The target was an endonuclease/exonuclease/phosphatase domain-containing protein from Bacilli.

Target sequence: MKFLTLNTHSWMEEDPLIKLNNLCDAITRYSFDVIALQEVNQLMTSPIVDQSLLITFSPTNNEHPIKEDNFAFLLQQELQKNGLEYYWTWEPSHIGYDRYDEGVAVLSLKPIQETRSFFASENTAYTDYKSRKVIGIKSENQWFFNLHLGWWQDEHDSFPGQWEKCTALFDTLKGPIFLLGDFNNPAHIRHEGYELVTQNWFDTYHLAEQKDNGLTVAEAIDGWAENQSGLRIDYIFANQPVKTTSSQVIFNNINEPIVSDHFGVVVEIASYT

Starting minibinder sequence: MRRFSNRELVAGLIALIFALQREDRRDPDSGASRRRRRRIRRLLAQAPDGAAVVASMSPADRAALQRLANR

The two are predicted to dock like this:
Amino acid sequence: MKFLTLNTHSWMEEDPLIKLNNLCDAITRYSFDVIALQEVNQLMTSPIVDQSLLITFSPTNNEHPIKEDNFAFLLQQELQKNGLEYYWTWEPSHIGYDRYDEGVAVLSLKPIQETRSFFASENTAYTDYKSRKVIGIKSENQWFFNLHLGWWQDEHDSFPGQWEKCTALFDTLKGPIFLLGDFNNPAHIRHEGYELVTQNWFDTYHLAEQKDNGLTVAEAIDGWAENQSGLRIDYIFANQPVKTTSSQVIFNNINEPIVSDHFGVVVEIASYT
Amino acid sequence: MRRFSNRELVAGLIALIFALQREDRRDPDSGASRRRRRRIRRLLAQAPDGAAVVASMSPADRAALQRLANR
């Protein structure tokens, strides 16, 4: 099985249509089994998509209308034309840039059995960009969650509080659980979010038999203005040890064109029978 | 590169207009502003029916596009 996580930055990217196309082309070649996308935007004012185009879409517990410019919807439609029928879900957590419903998406080549959605943040106001929802799917009796979590230090909504809400839900679930996303906590910083997560979760980057340098942010971006050496803040974790053949960064202008201010993470798990 | 659908062209055009509006407040004569104006023109030229694409935009977005076209 191959998994992808990518903070897309979506409509905020320069040349977003070219980058959408390059993302679609790569997904078509790699045929990822599960894809987690963060910062997936749609204009609040765009027309609602006809339900006849949402046959493989599964809503979460908070139904939001899918708009015609939804970045995940456009991606899914193009992939379907390429012969890849992804089942998918998406949910917004807040207003982005005063004009977007900003959310997270999960896409799967296998049908969605169940969905979950909850606030990781203490703040749940739609108008607050610090409001953070986690969504997950169950597919082939395995759980896949998309996380876009906050920084280690925040006065009322710090990473430890967000992580505690996540584990409270995950502890009620059975079977394999994979967490995919942008955790906003660098792997090289001791005694912060990465170490907190890895107390009980396995980093597939460390499990991988073959891996690259793992850096998902190579230069200063919004919220990381002092970054000069690169950061690893995007991860794929498992709740149990899994045979991991590879972990690589993708969309770095080495293997695939840049499509975001983050690179993606691709992990290949050995198939279980 | 594949042809973009009308839905994609509308979305991409609106995103470029917003990016250009922000850049124009900083520096309307920047290389980034000029590059975005060229991309907007290229997207409109690629549309099978550019008038239909523009007509599907909100009145505010159409007005913004028209102001950008006059520079």

Binding was never measured, and all the structures and outcomes described here are computational predictions.

The first trial introduced R2Y into the binder's N-terminal loop, where the arginine had formed a hydrogen bond with target N21 and a salt bridge with target E78. The variant was a far poorer predicted binder than the starting design, which remained the baseline. It could not be placed reliably on the target, so its contacts were unknown. Tyrosine carries no positive charge, and the loss of the pairing with E78 may have released this end of the binder.

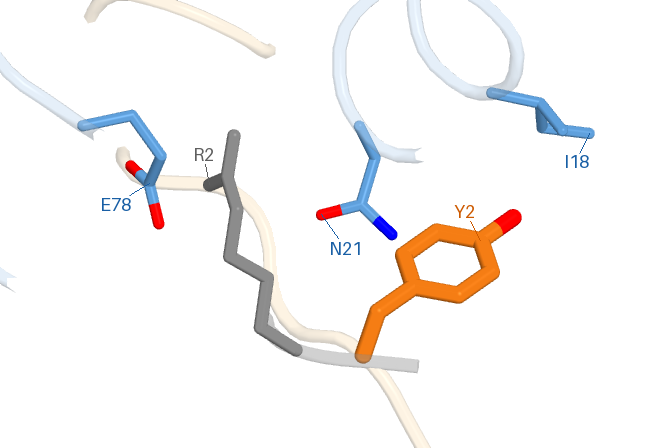
R2Y is shown beside target I18, N21 and E78, with the old side chain in gray, the new one in orange and the target residues in blue. In every panel, a dashed line is a polar contact in that particular model; the text follows the consensus of the predictions, so the two can differ.

The second trial, A11P, altered a residue in the binder's first helix that had rested against target W11 and D69. It gave a much poorer predicted binder, with no dependable bound arrangement. Proline lacks the amide hydrogen needed for helical hydrogen bonding, and it probably distorted the helix where it lay close to the target.

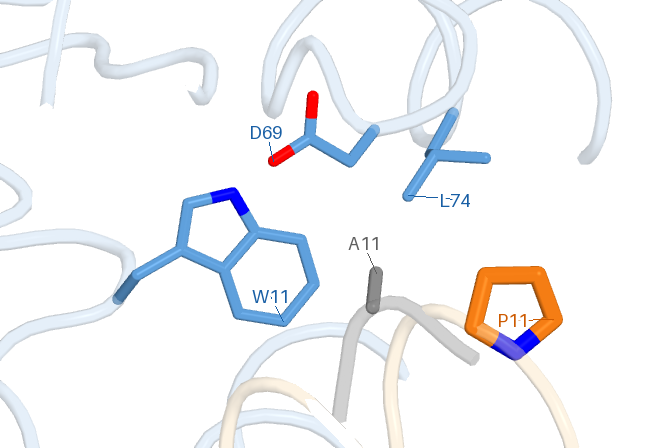
A11P is shown with target W11, D69 and L74, the variant superimposed on the baseline's pose.

The third trial combined F18I in the first helix with R36E in the second. Binder F18 had packed against target R99, whereas R36 had only grazed target E14. The result was a far poorer predicted binder whose position on the target was uncertain. Isoleucine lacks the flat ring that can lie along an arginine, and glutamate would bring negative charge toward E14, so either substitution could have been responsible.

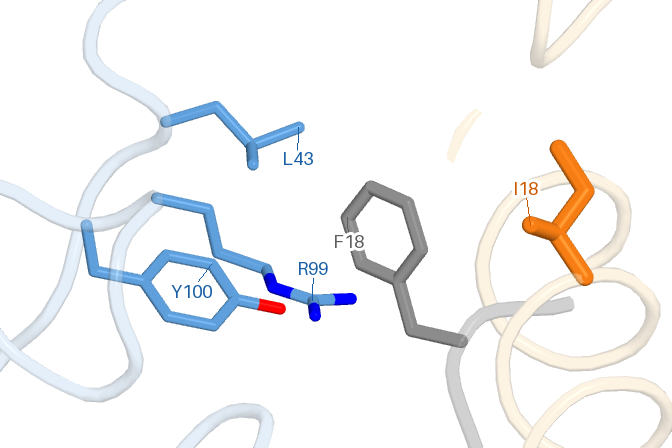
F18I is shown with target L43, R99 and Y100, the variant overlaid on the baseline's pose.

In the fourth trial, F18E was paired with R22P, replacing the ring against target R99 and a first-helix arginine that had brushed target M12. This too was a much poorer predicted binder, and no convincing complex emerged. Although glutamate might in principle pair with R99, it removed a broad nonpolar surface, while the proline may have disrupted the helix. The two effects could not be separated.

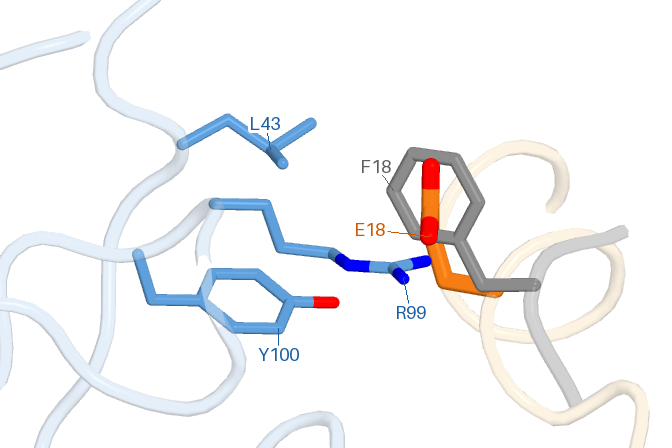
F18E is shown near target L43, R99 and Y100, with the variant placed in the baseline's pose.

The fifth trial made two substitutions in the first helix, L9M and F18M. Binder L9 had been in marginal contact with target L17, and F18 had lain against target R99. The variant was a poorer predicted binder, again without a reliable placement. The decline was smaller than in the trials containing F18I or F18E, perhaps because flexible, nonpolar methionine partly stood in for the ring, although the accompanying substitutions differed.

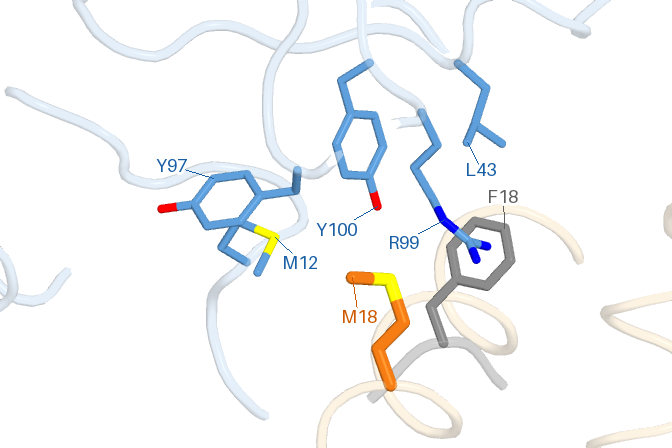
F18M is shown among target M12, L43, Y97, R99 and Y100.

The sixth trial joined A19Q in the first helix to R35Q in the second. Binder A19 had made no consistent contact with the target, while R35 had formed a salt bridge with target E14. Together they produced a far better predicted binder, which became the baseline. Q19 formed hydrogen bonds to the backbone of target W11 and E13, whereas Q35 had no steady partner. Glutamine's amide can both donate and accept hydrogen bonds, which suits an exposed loop backbone beyond the reach of alanine. This seemed the likelier source of the gain, though the trial alone did not isolate it.

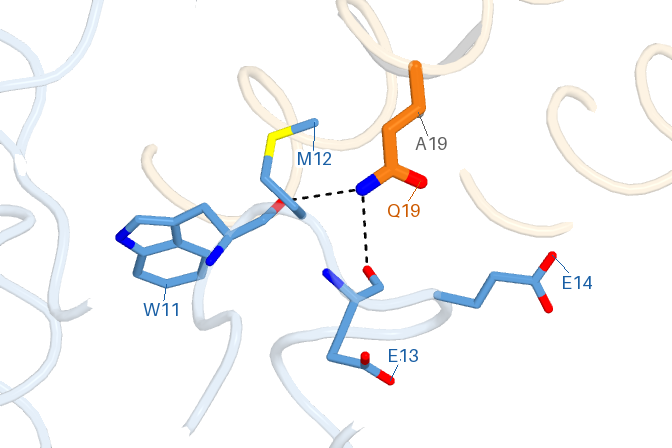
A19Q is shown alongside target W11, M12, E13 and E14.

The seventh trial replaced two arginines of the second helix through R36L and R39Q. R36 had only skimmed target E14, but R39 had formed salt bridges with target E14 and D15 and packed against the latter. The variant was a better predicted binder, and both substitutions were carried forward. L36 made no persistent contact, while Q39 stayed against D15 and formed a hydrogen bond to its backbone. A backbone bond may have suited this site better than exposed salt bridges, or removing two charges may have eased repulsion within the arginine-rich helix.

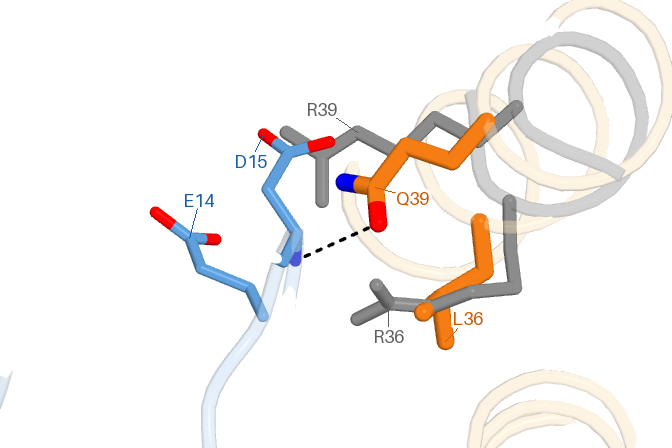
R39Q and R36L are shown with target E14 and D15.

The eighth trial tested E8L in the first helix. The glutamate had packed against target L17 and L74, close to the like charge of target E78. The substitution yielded a poorer predicted binder and was not retained. L8 touched all three of those residues, but the binder's N-terminal contacts changed: M1 left target I18 and N21, and R2 lost its packing against E78 while gaining a salt bridge with target D25. This rearrangement may have outweighed any benefit from removing the charge repulsion.

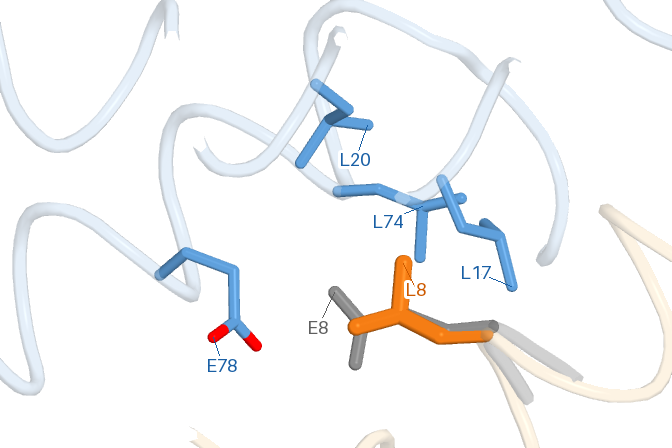
E8L is shown among target L17, L20, L74 and E78.

The ninth trial combined R2H with R7M. Binder R2 had engaged target N21 and E78, and R7, in the first helix, had lain across target E68, F73 and L74 with a salt bridge to E68. A poorer predicted binder resulted. H2 kept the hydrogen bond to N21 but lost E78, and M7 retained only packing against E68. Binder M1 also lost its contacts, while E8 came against target E78. Arginine probably suited these sites by offering both reach and positive charge, although the cost of each substitution was unresolved.

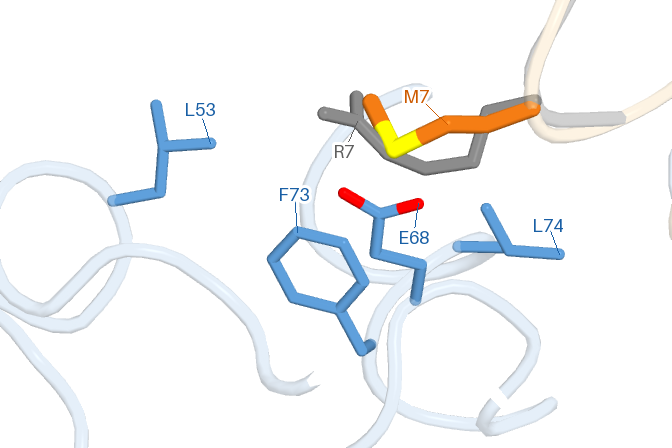
R7M is shown with target L53, E68, F73 and L74.

In the tenth trial, F4L accompanied Q39R. F4, in the binder's N-terminal loop, had packed against target L17, and Q39 had bonded to the backbone of target D15. The pair made a far poorer predicted binder than the baseline. The smaller L4 scarcely reached L17, and R39 exchanged the backbone bond for its former salt bridges with target E14 and D15. The outcome was consistent with a preference for glutamine at position 39, but the loss of nonpolar packing at position 4 could also have explained it.

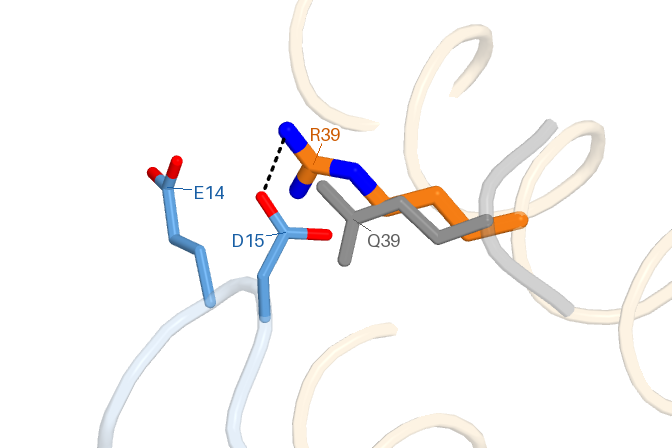
Q39R is shown beside target E14 and D15.

The eleventh trial introduced Q19E and R22A. Binder Q19 had bonded to the backbone of target W11 and E13 and touched M12, while R22 by then rested against target M12 and Y97. The variant was a much poorer predicted binder, for which no trustworthy complex was obtained. Charged glutamate resembles glutamine in shape but cannot donate a side-chain hydrogen bond, and it would face an already acidic loop. Shortening R22 presumably removed packing as well.

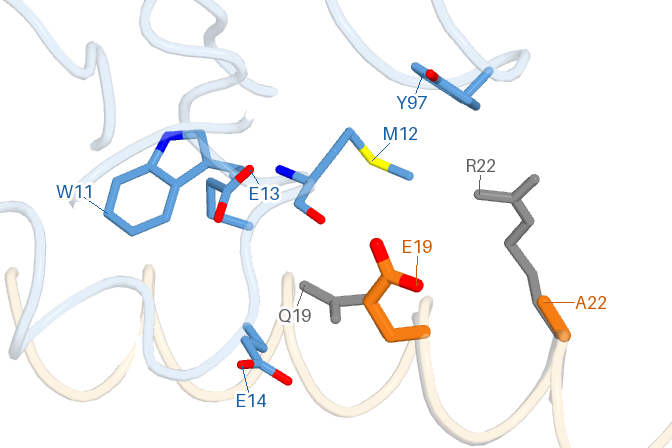
Q19E and R22A are shown with target W11, M12, E13, E14 and Y97, the variant superimposed on the baseline's pose.

The twelfth trial paired F18E with D61G. In the baseline, F18 had contacted target M12, Y97 and R99, and D61, in the binder's fourth helix, had formed a salt bridge with R99. This variant was also a far poorer predicted binder, and its binding mode was unresolved. Both trials containing F18E thus fared badly, suggesting that a complementary charge could not replace the ring. Here, however, glycine also eliminated the charge at position 61 and may have loosened its helix.

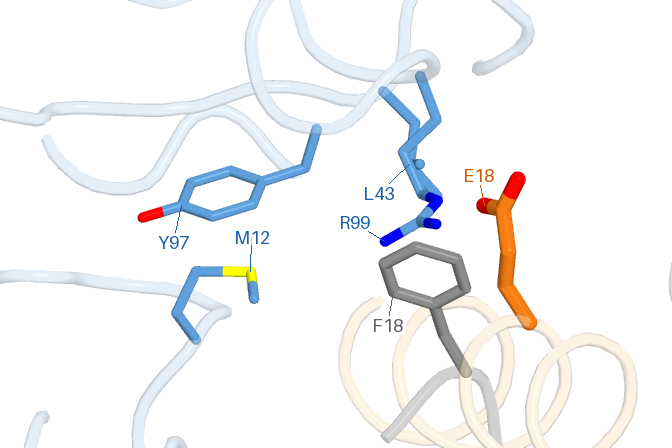
F18E is shown among target M12, L43, Y97 and R99.

The thirteenth trial made the single substitution Q35R, restoring the starting residue where glutamine had made only glancing contact with target E14. It gave a better predicted binder and was adopted as the baseline. R35 regained its salt bridge with E14, and that glutamate also gained packing from binder L36 and a hydrogen bond from binder Q39. The arginine may therefore have held E14 within reach of its neighbors. The result also implied that A19Q had driven the gain in the sixth trial, despite R35Q.

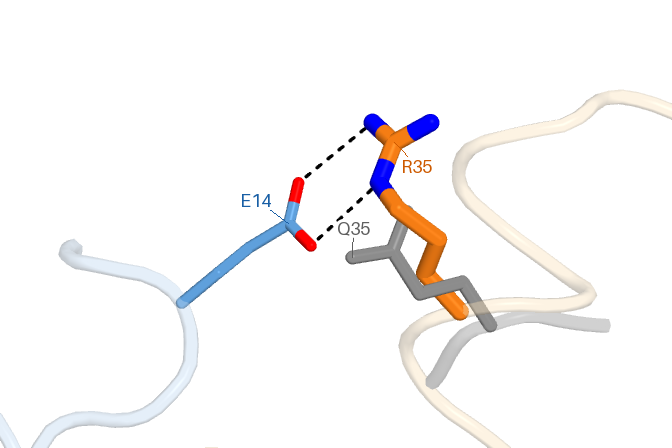
Q35R is shown with target E14.

The fourteenth trial, I14A, shortened a first-helix side chain that had packed against L43 in a strand of the target. The variant was a better predicted binder and became the baseline. A14 made only faint contact with target L43 and R99, so the contacts did not explain the improvement. Alanine favors helices more than the branched isoleucine does, and its small size may have let the helix settle more comfortably.

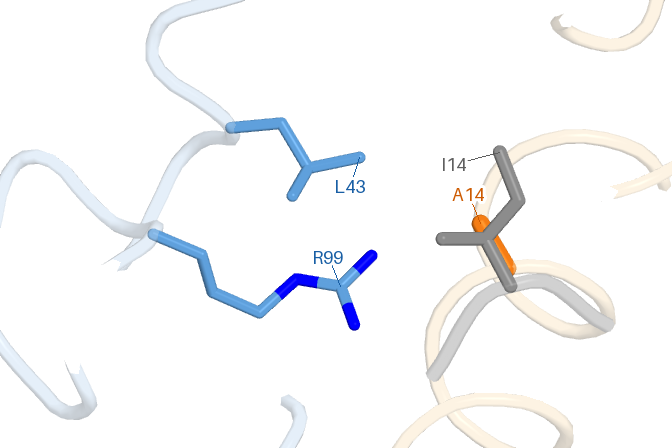
I14A is shown near target L43 and R99.

The fifteenth trial combined F18Y with L36R. Binder F18 had lain against target M12, Y97 and R99, and L36 against target E14. The combination was a poorer predicted binder, leaving the baseline unchanged. Y18 kept the same partners and R36 formed a salt bridge with E14. Elsewhere, binder R7 gained a salt bridge with target E68, and Q39 a hydrogen bond to target D15. However, binder Q19 and R22 no longer packed against M12, nor E8 against target L17. The added polar contacts apparently failed to compensate for the lost packing, though neither substitution could be blamed alone.

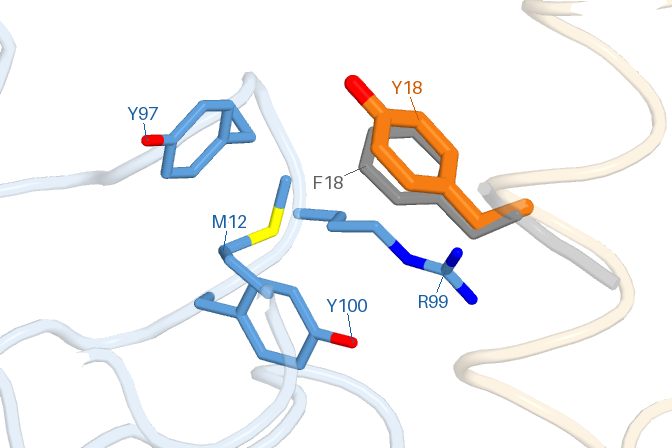
F18Y is shown with target M12, Y97, R99 and Y100.

The best design overall was that of the fourteenth trial. It differed from the start by I14A, A19Q, R36L and R39Q, and was a far better predicted binder with a confidently modelled interface.

Final sequence: MRRFSNRELVAGLAALIFQLQREDRRDPDSGASRRLRRQIRRLLAQAPDGAAVVASMSPADRAALQRLANR

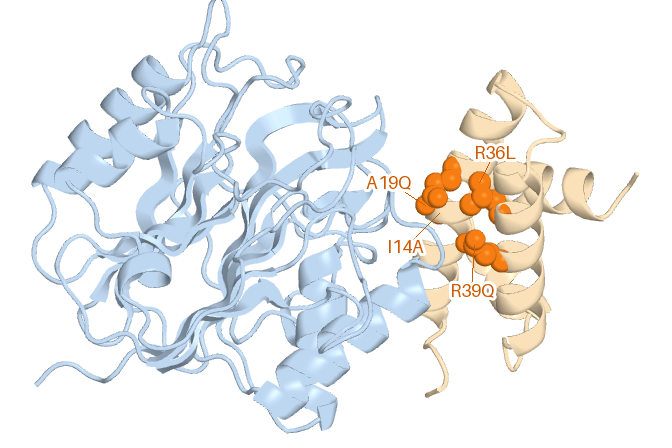
The whole final complex is shown with the target in pale blue, the binder in pale orange and the side chains that differ from the start as orange spheres.

Taken together, the predictions favored a binder that engaged both the backbone and the side chains of the target loop from W11 to D15. Glutamine at binder position 19, bonded to that backbone, was associated with the largest gain, and arginine at 35 supplied a useful salt bridge to target E14. Leucine at 36 and glutamine at 39 appeared preferable to further arginines, although neither was tested alone. Toward the target's helices, the predictions favored arginine at binder position 2 for target N21 and E78, and glutamate over leucine at 8. Alanine was preferred to proline at 11 and to isoleucine at 14. On the weaker evidence of paired substitutions, they also favored phenylalanine at 4 against target L17, phenylalanine at 18 against target M12, Y97 and R99, and arginine at 7 and 22. They disfavored variants with proline in the first helix, acidic residues at 18 or 19, or extra salt bridges gained at the expense of backbone hydrogen bonds and nonpolar packing.